Designing a minibinder for a DUF86 domain-containing protein

The target is a DUF86 domain-containing protein from Bacteroidota.

Target sequence: MSKSHIVYLQHILQECCYVTSVVTDSLPMYQFLSDETLKRAVTRSLEIIGEATKKIPADVKYEWNDISWKQMAGMRDKLIHDYMGVNYLIVWDVAKNIIPVLIPQIEAIIDKEKENRINR

Starting binder sequence: DEVDEELRALRREFDEFERDMFEAIENGEYPGPLGDNSEDSFQRRGRRLASAYQRAKRRRARRR

Here is the predicted structure of the unmutated complex.
């Protein structure tokens, strides 16, 4: 049923909120890169976000085109370097510079989609 | 010791790199991590610093 896209949006939001709760404005890059548990946890959250993004229907993506949906859906491929494993600098950069901007955008989509369901 | 001094110097380079990146973002000079940045100097500088830091950490761990 069409309810599943709201669930994927909620999963994206949940992972974004986790990421910002652990990669704060005050966390220096070298601290993140030296924390093996944290950088793996954040990498997993970004992978979940990317996979969930692939499940969002095209009509929702078209309506909210300020979000770079193709870049988000391709995030897993961007994070992985064939010979080096995960590129944790990109992980940190996305967590620090992309995810906080995404949160209010995803919240707005969820609110609008819930209102549409109730009103219709 | 020398490895600890190296790690402290690399931490300072990371702090400077982070400040430079935020400034470039504010000025519209950095396209971000998910764009086409295969030739991006910030990505190259960051990878170099990350590699050097990991190598220094491994050297410290093996010596202790």
């Amino acid at each position: 049923m069409s309810k599943s896209h709201i669930v994927y949006l909620q999963h994206i939001l949940q992972e974004c909120c986790y990421v910002t709760s652990v990669v704060t404005d005050s966390l220096p890059m070298y601290q993140f890169l030296s924390d093996e548990t944290l950088k793996r946890a954040v990498t997993r959250s970004l992978e979940i976000i990317g996979e969930a993004t692939k499940k969002i229907p095209a009509d929702v993506k078209y309506e909210w085109n300020d979000i770079s949906w193709k870049q988000m859906a391709g995030m897993r491929d961007k994070l992985i370097h064939d010979y080096m494993g995960v590129n944790y600098l990109i992980v940190w950069d996305v967590a620090k510079n992309i995810i906080p901007v995404l949160i209010p955008q995803i919240e707005a989509i969820i609110d609008k989609e819930k209102e549409n369901r109730i009103n219709r | 010791d020398e490895v600890d001094e190296e790690l402290r110097a690399l931490r300072r380079e990371f702090d400077e790199f982070e400040r430079d990146m935020f400034e470039a973002i504010e000025n519209g000079e950095y396209p971000g991590p998910l764009g086409d940045n295969s030739e991006d100097s910030f990505q190259r500088r960051g990878r170099r610093l990350a590699s050097a830091y990991q190598r220094a950490k491994r050297r410290r761990a093996r010596r202790r």

All structures and effects on binding here are computed, so they are plausible guesses rather than measurements.

1. What does Y30H do in the binder's loop? Predicted binding is about the same. The starting binder has no reliable placement on the target, and in the mutant the histidine only grazes target I90, which probably adds little. The starting sequence remains the working design.

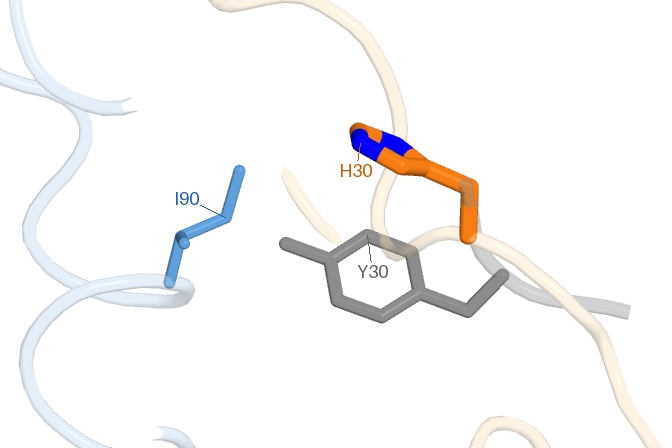
Binder mutation Y30H near target I90, with the old binder overlaid on the new pose, the old side chain in gray, the new one in orange and the target in blue. Dashes in these pictures mark polar contacts in a single prediction; the text follows the consensus of the predictions, so the two can differ.

2. What about E18F in the binder's first helix, with Q43D and R47V in its second? Together they are predicted to diminish binding. Two charged side chains become hydrophobic and a neutral amide becomes an acid. Neither version docks convincingly, so there are no contacts to explain the loss.

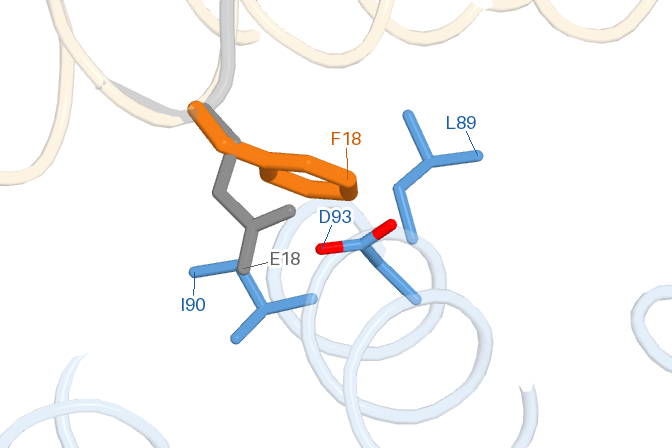
Binder mutation E18F with target L89, I90 and D93, the old binder overlaid on the new pose.

3. Does E18D alone, in the first helix, make a difference? Predicted binding is weaker. Aspartate keeps the negative charge but is one carbon shorter. Reach may therefore matter here, although without a dependable pose for either version that is only an inference.

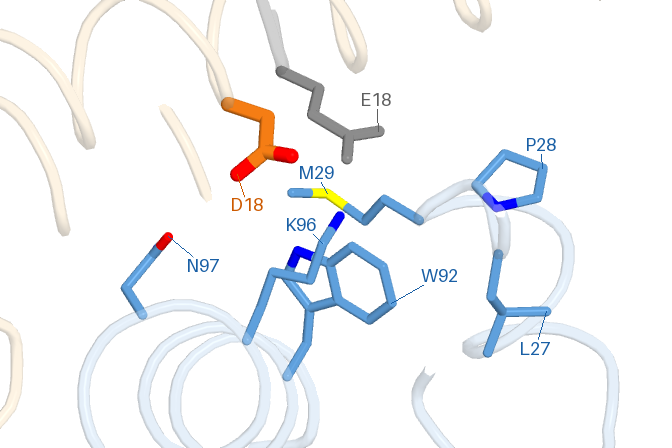
Binder mutation E18D with target residues including M29, W92 and N97.

4. How does the binder respond to L34H and G35S in the loop, plus Q43W in the second helix? The mutant is predicted to destabilize the complex. The loop gives up a hydrophobic side chain and a flexible glycine, while the helix gains a bulky ring. Placement stays uncertain, and no single mutation can be blamed.

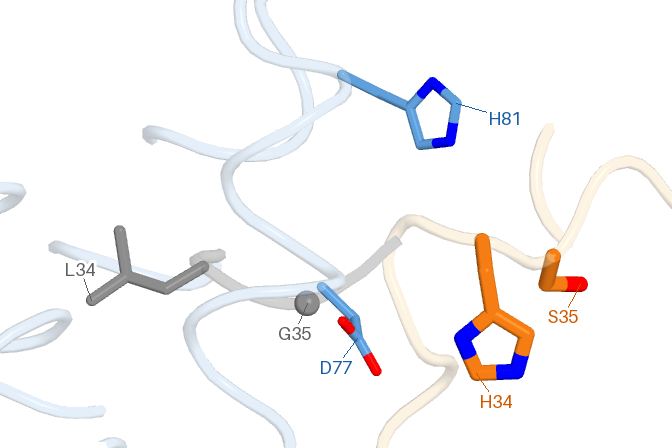
Binder mutations L34H and G35S with target D77 and H81, the old binder overlaid on the new pose.

5. What follows from E18R and I25L in the first helix, with N37A in the loop? Predicted binding weakens. These mutations reverse a charge, reshape a hydrophobic side chain and remove an amide. With no trustworthy interface before or after, the cause is unresolved.

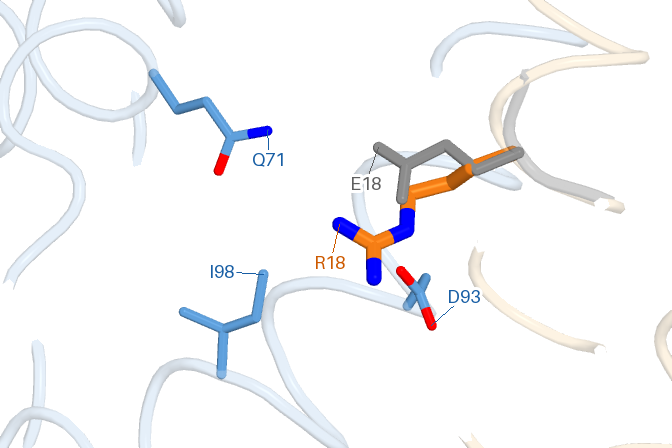
Binder mutation E18R with target Q71, D93 and I98, the old binder overlaid on the new pose.

6. What if F14A and F17V in the first helix accompany L34S in the loop? This set is predicted to diminish binding. Each mutation shrinks a large hydrophobic side chain, which may leave less surface to bury against the target. Neither version settles into a clear pose that could confirm this.

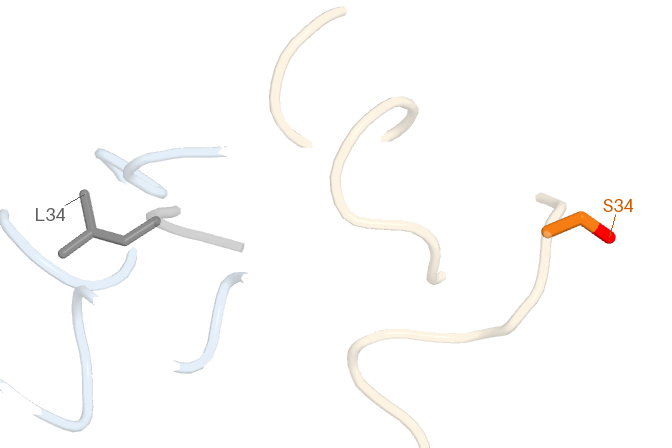
Binder mutation L34S, the old binder overlaid on the new pose, with no target residue close enough to draw.

7. How do F14W and E18I in the first helix fare alongside P33N in the loop? They are predicted to destabilize the complex. The helix gains a larger ring and loses a charge, and the loop exchanges a rigid proline for a polar residue. Docking remains unresolved, so contacts offer no explanation.

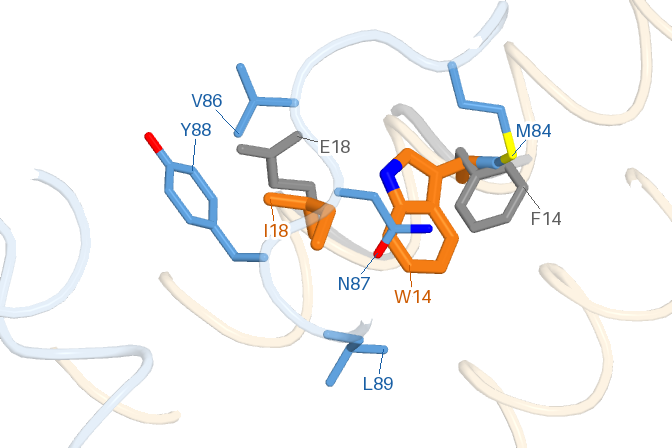
Binder mutations F14W and E18I with target residues including M84, Y88 and L89, the old binder overlaid on the new pose.

8. What is the effect of F22S in the first helix? Predicted binding is essentially unchanged. A small hydroxyl side chain replaces an aromatic ring, and the binder still lacks a definite position. The ring seems to contribute little in this setting, and the mutation is not kept.

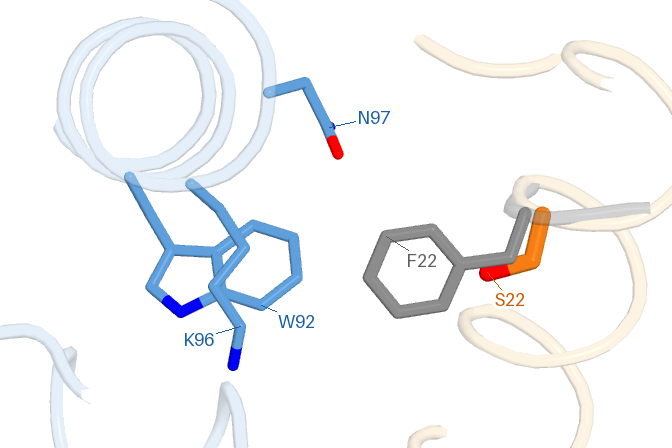
Binder mutation F22S with target W92, K96 and N97.

9. What happens with K57T, toward the end of the second helix? The predicted stability of the complex hardly moves. No contacts could be assigned to the lysine, and the shorter, uncharged threonine finds no lasting partner on the target. The working design is still the starting sequence.

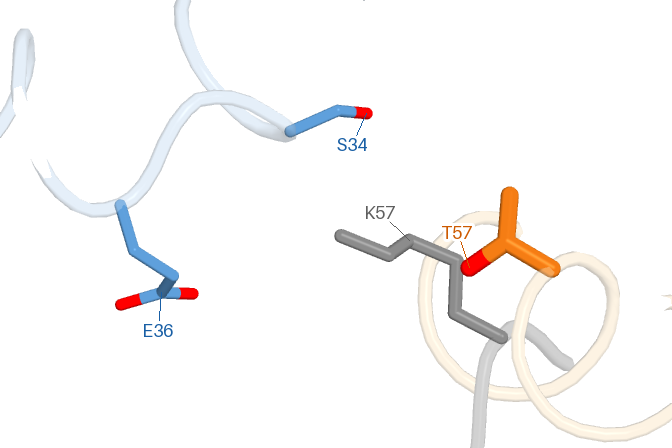
Binder mutation K57T with target S34 and E36.

10. How does Y30R play out in the binder's loop? Predicted binding is weaker. Histidine was tolerated here and, like tyrosine, is aromatic, so a long, positively charged chain may suit the position less well. There is no credible pose against which to check that idea.

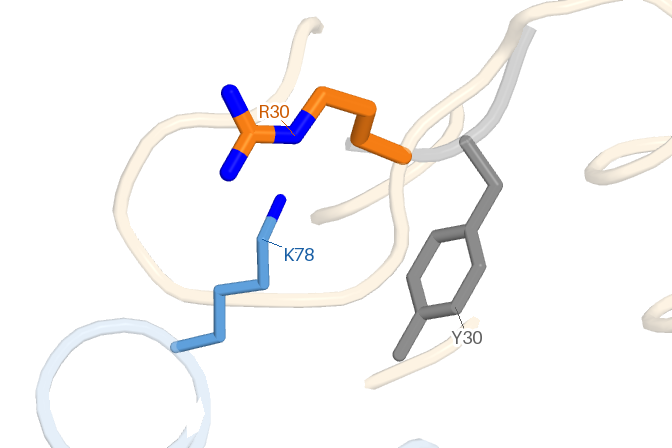
Binder mutation Y30R with target K78, the old binder overlaid on the new pose.

11. What comes of F22Q in the first helix, with P33F and E39N in the loop? The combination is predicted to boost binding. A binder that had no clear placement now has a defined interface. Its F33 rests against target I90 and forms a backbone hydrogen bond to target D93, while its Q22 only brushes target N97 and its N39 has no persistent contact. An aromatic ring against isoleucine is a sensible hydrophobic match, but this mutant cannot separate the three contributions. All three mutations enter the working design.

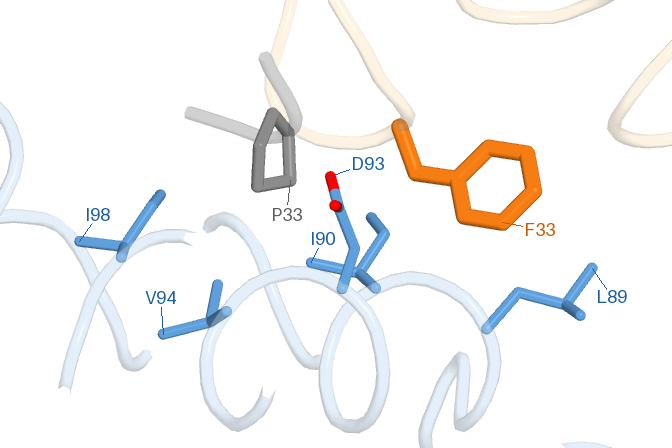
Binder mutation P33F with target L89, I90, D93, V94 and I98.

12. What do R11E in the first helix, L34N in the loop and G46L in the second helix do together? They are predicted to destabilize the complex. In the working design, binder R11 lies against target Y30, binder L34 leans on target Q71, and binder G46 just reaches target L89. The mutant loses its defined pose altogether. Arginine can lie along an aromatic ring and leucine offers more nonpolar surface than asparagine, so either loss could matter, as could the added bulk at position 46.

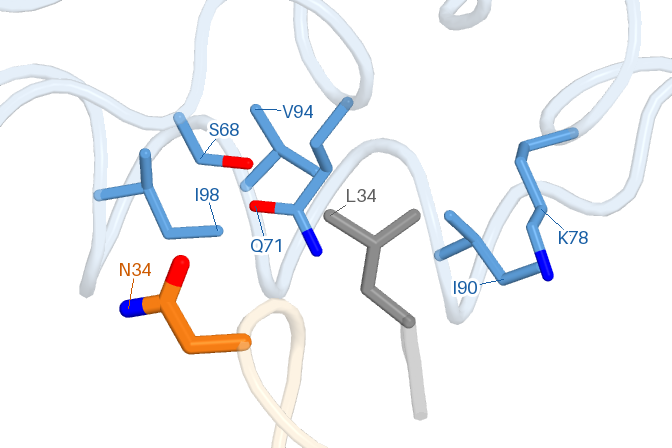
Binder mutation L34N with target residues including S68, Q71 and K78, the mutant overlaid on the earlier design's pose.

13. What about R11L, F14W and D15R, all in the first helix? Predicted binding is weaker. Binder L11 still meets target Y30, as the arginine did. However, binder F14 sat against target M29, Y30 and L33, and W14 keeps only Y30 and L33. Binder R15 also loses the faint contact that D15 had with target Y30. Tryptophan may fit this hydrophobic patch less neatly, though its effect is mixed with the changes in charge.

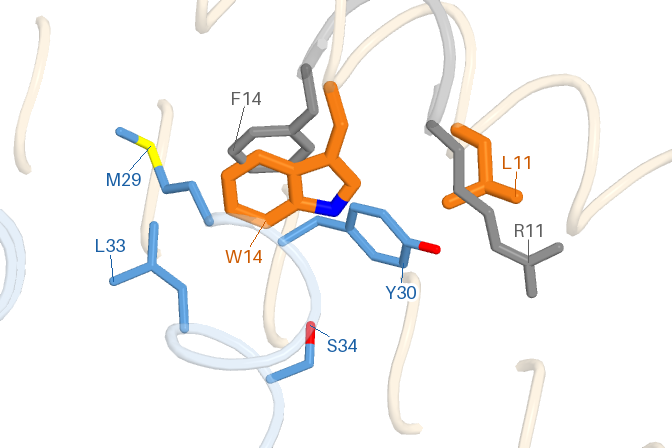
Binder mutations F14W and R11L with target M29, Y30, L33 and S34.

14. What does G46F do in the second helix? It is predicted to boost binding greatly. Glycine, with no side chain, only skimmed target L89, whereas phenylalanine nestles among target M29, L33, Y88 and L89. The ring probably fills a hydrophobic space that was left open. Elsewhere, binder F33 gains contact with target I98 and binder K57 forms a hydrogen bond to target S34, while binder M21 and Y53 lose their packing against target M29 and S34, respectively. Leucine at position 46 came only with other mutations, so whether a ring is required remains open. G46F joins the working design.

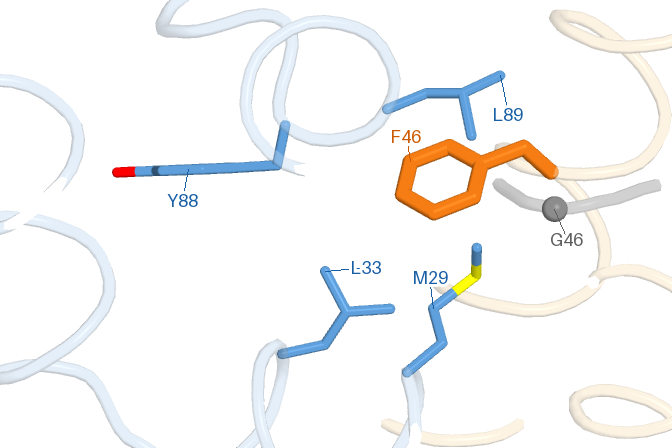
Binder mutation G46F with target M29, L33, Y88 and L89.

15. How does the binder take F14Y in the first helix, L34M in the loop and F42L in the second helix? Predicted binding is much weaker. Binder Y14 keeps target Y30 and L33 but loses M29, just as tryptophan did. Binder M34 preserves the packing and backbone hydrogen bond with target Q71 and adds contact with target S68, while L42, like F42, scarcely reaches target L89. Binder M21 gains target D93, but binder F46 loses target M29, binder F33 loses target I98, and the hydrogen bond from binder K57 to target S34 disappears. These scattered losses suggest a shift in how the binder sits, which cannot be pinned on one mutation.

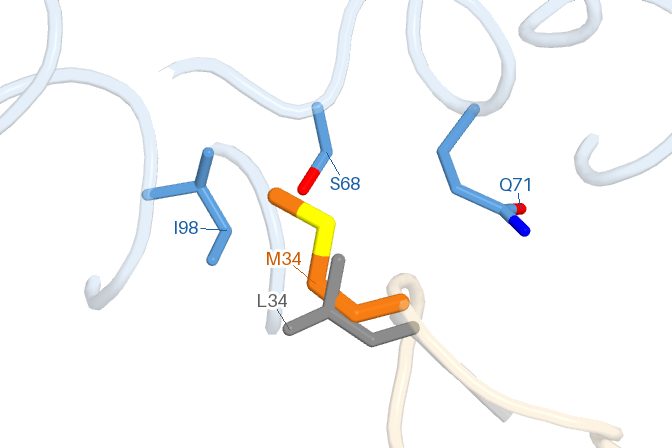
Binder mutation L34M with target S68, Q71 and I98.

16. What is the result of G32A in the loop? It is predicted to diminish binding. Glycine made only glancing contact with target D93, and alanine presses against it. Closer contact need not help: a methyl group is a poor partner for a carboxylate, and the loop may also depend on glycine's backbone freedom. The working design keeps G32.

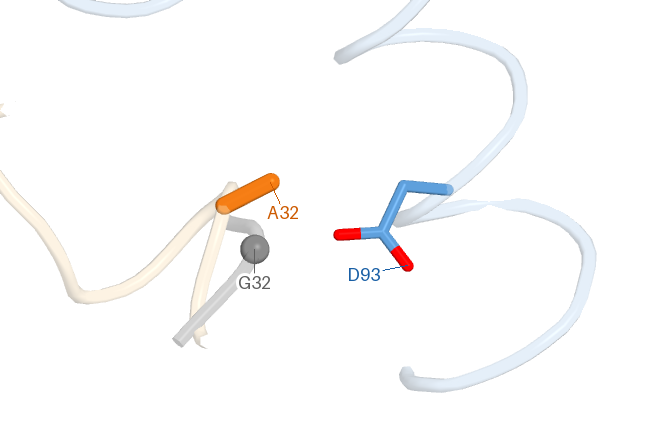
Binder mutation G32A with target D93.

17. How does A50L fare in the second helix? It is predicted to stabilize the complex. Neither alanine nor leucine holds a steady contact with the target. At target S34, packing by binder Y53 returns and the hydrogen bond from binder K57 is lost. Direct contacts do not explain the gain, though leucine might support the binder's own fold or adjust how the helix lies. A50L is carried into the working design.

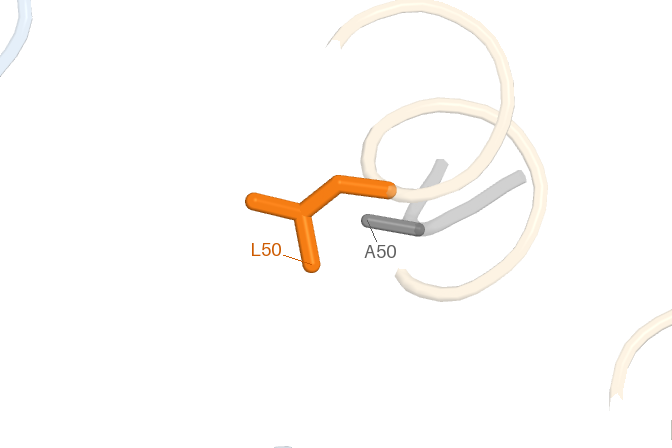
Binder mutation A50L, with no target residue close enough to draw.

18. What happens when Q22F restores the original residue in the first helix? Predicted binding is weaker. Binder Q22 formed a hydrogen bond to target N97, whereas F22 simply lies against target K96 and N97. Binder E18 also trades its hydrogen bond to the backbone of target M29 for one to target W92, and binder Y53 switches from packing against target S34 to hydrogen bonding with it. Once the binder is docked, glutamine's amide seems the better match for this polar spot. The neutral result for F22S fits that reading, since serine is shorter and was tried before the binder had a defined pose. Q22 stays.

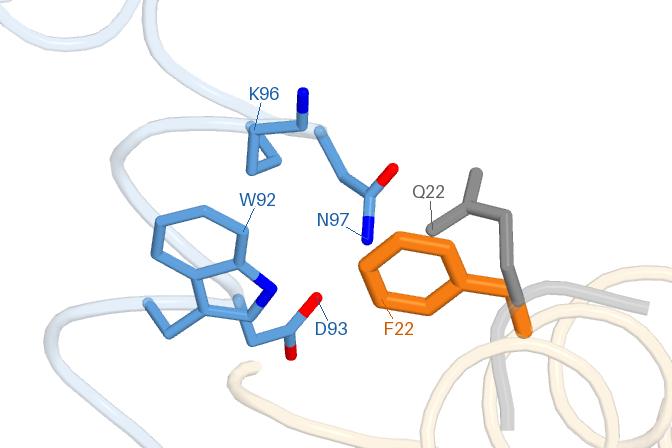
Binder mutation Q22F with target W92, D93, K96 and N97.

The best design overall is mutant 17, which carries F22Q, P33F, E39N, G46F and A50L. Its predicted binding is far stronger than that of the starting binder, and its interface is modelled with confidence.

Final binder sequence: DEVDEELRALRREFDEFERDMQEAIENGEYPGFLGDNSNDSFQRRFRRLLSAYQRAKRRRARRR

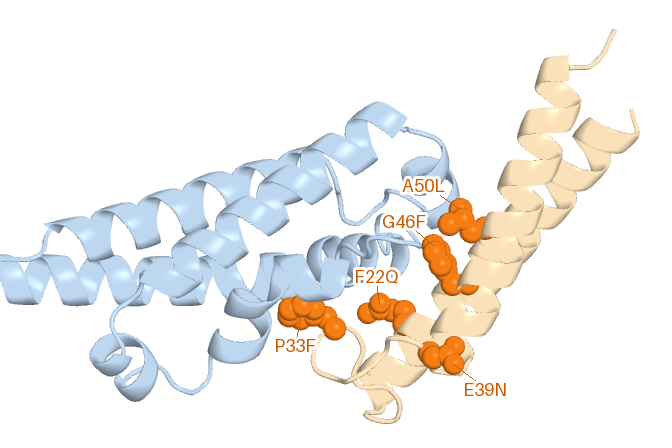
The whole final complex, with the target in pale blue, the binder in pale orange and the side chains that differ from the start as orange spheres.

For this target, the predictions favor a binder that covers the hydrophobic surface formed by target M29, Y30, L33, Y88, L89 and W92. Phenylalanine at binder position 46 has the clearest support, with a large predicted gain from that mutation alone. Around it, binder F14 covers target Y30 and L33, binder F17 meets target M29 and L89, and binder M21 meets target L89 and W92. Binder R11 and Y53 add packing against target Y30. In the loop, the favored design places F33 among target Q71, M75, K78, V94 and I98, although this ring was never tested alone. Backbone hydrogen bonds tie binder positions 33 to 35 to target Q71, K78 and D93.

At the polar sites, the predictions favor side chains long enough to reach a hydrogen-bonding partner: binder Q22 for target N97, binder E18 for the backbone of target M29, and binder Q43 for target N87. Of these, Q22 is the most directly tested. They also favor glycine over alanine at binder position 32, and leucine over alanine at position 50, despite its lack of steady target contact.

The predictions argue against returning to phenylalanine at binder position 22 or shortening E18 to aspartate. Every mutant that replaces binder R11, F14, L34 or Q43 also has weaker predicted binding, but those mutations always come in groups, so they are grounds for caution rather than firm rules.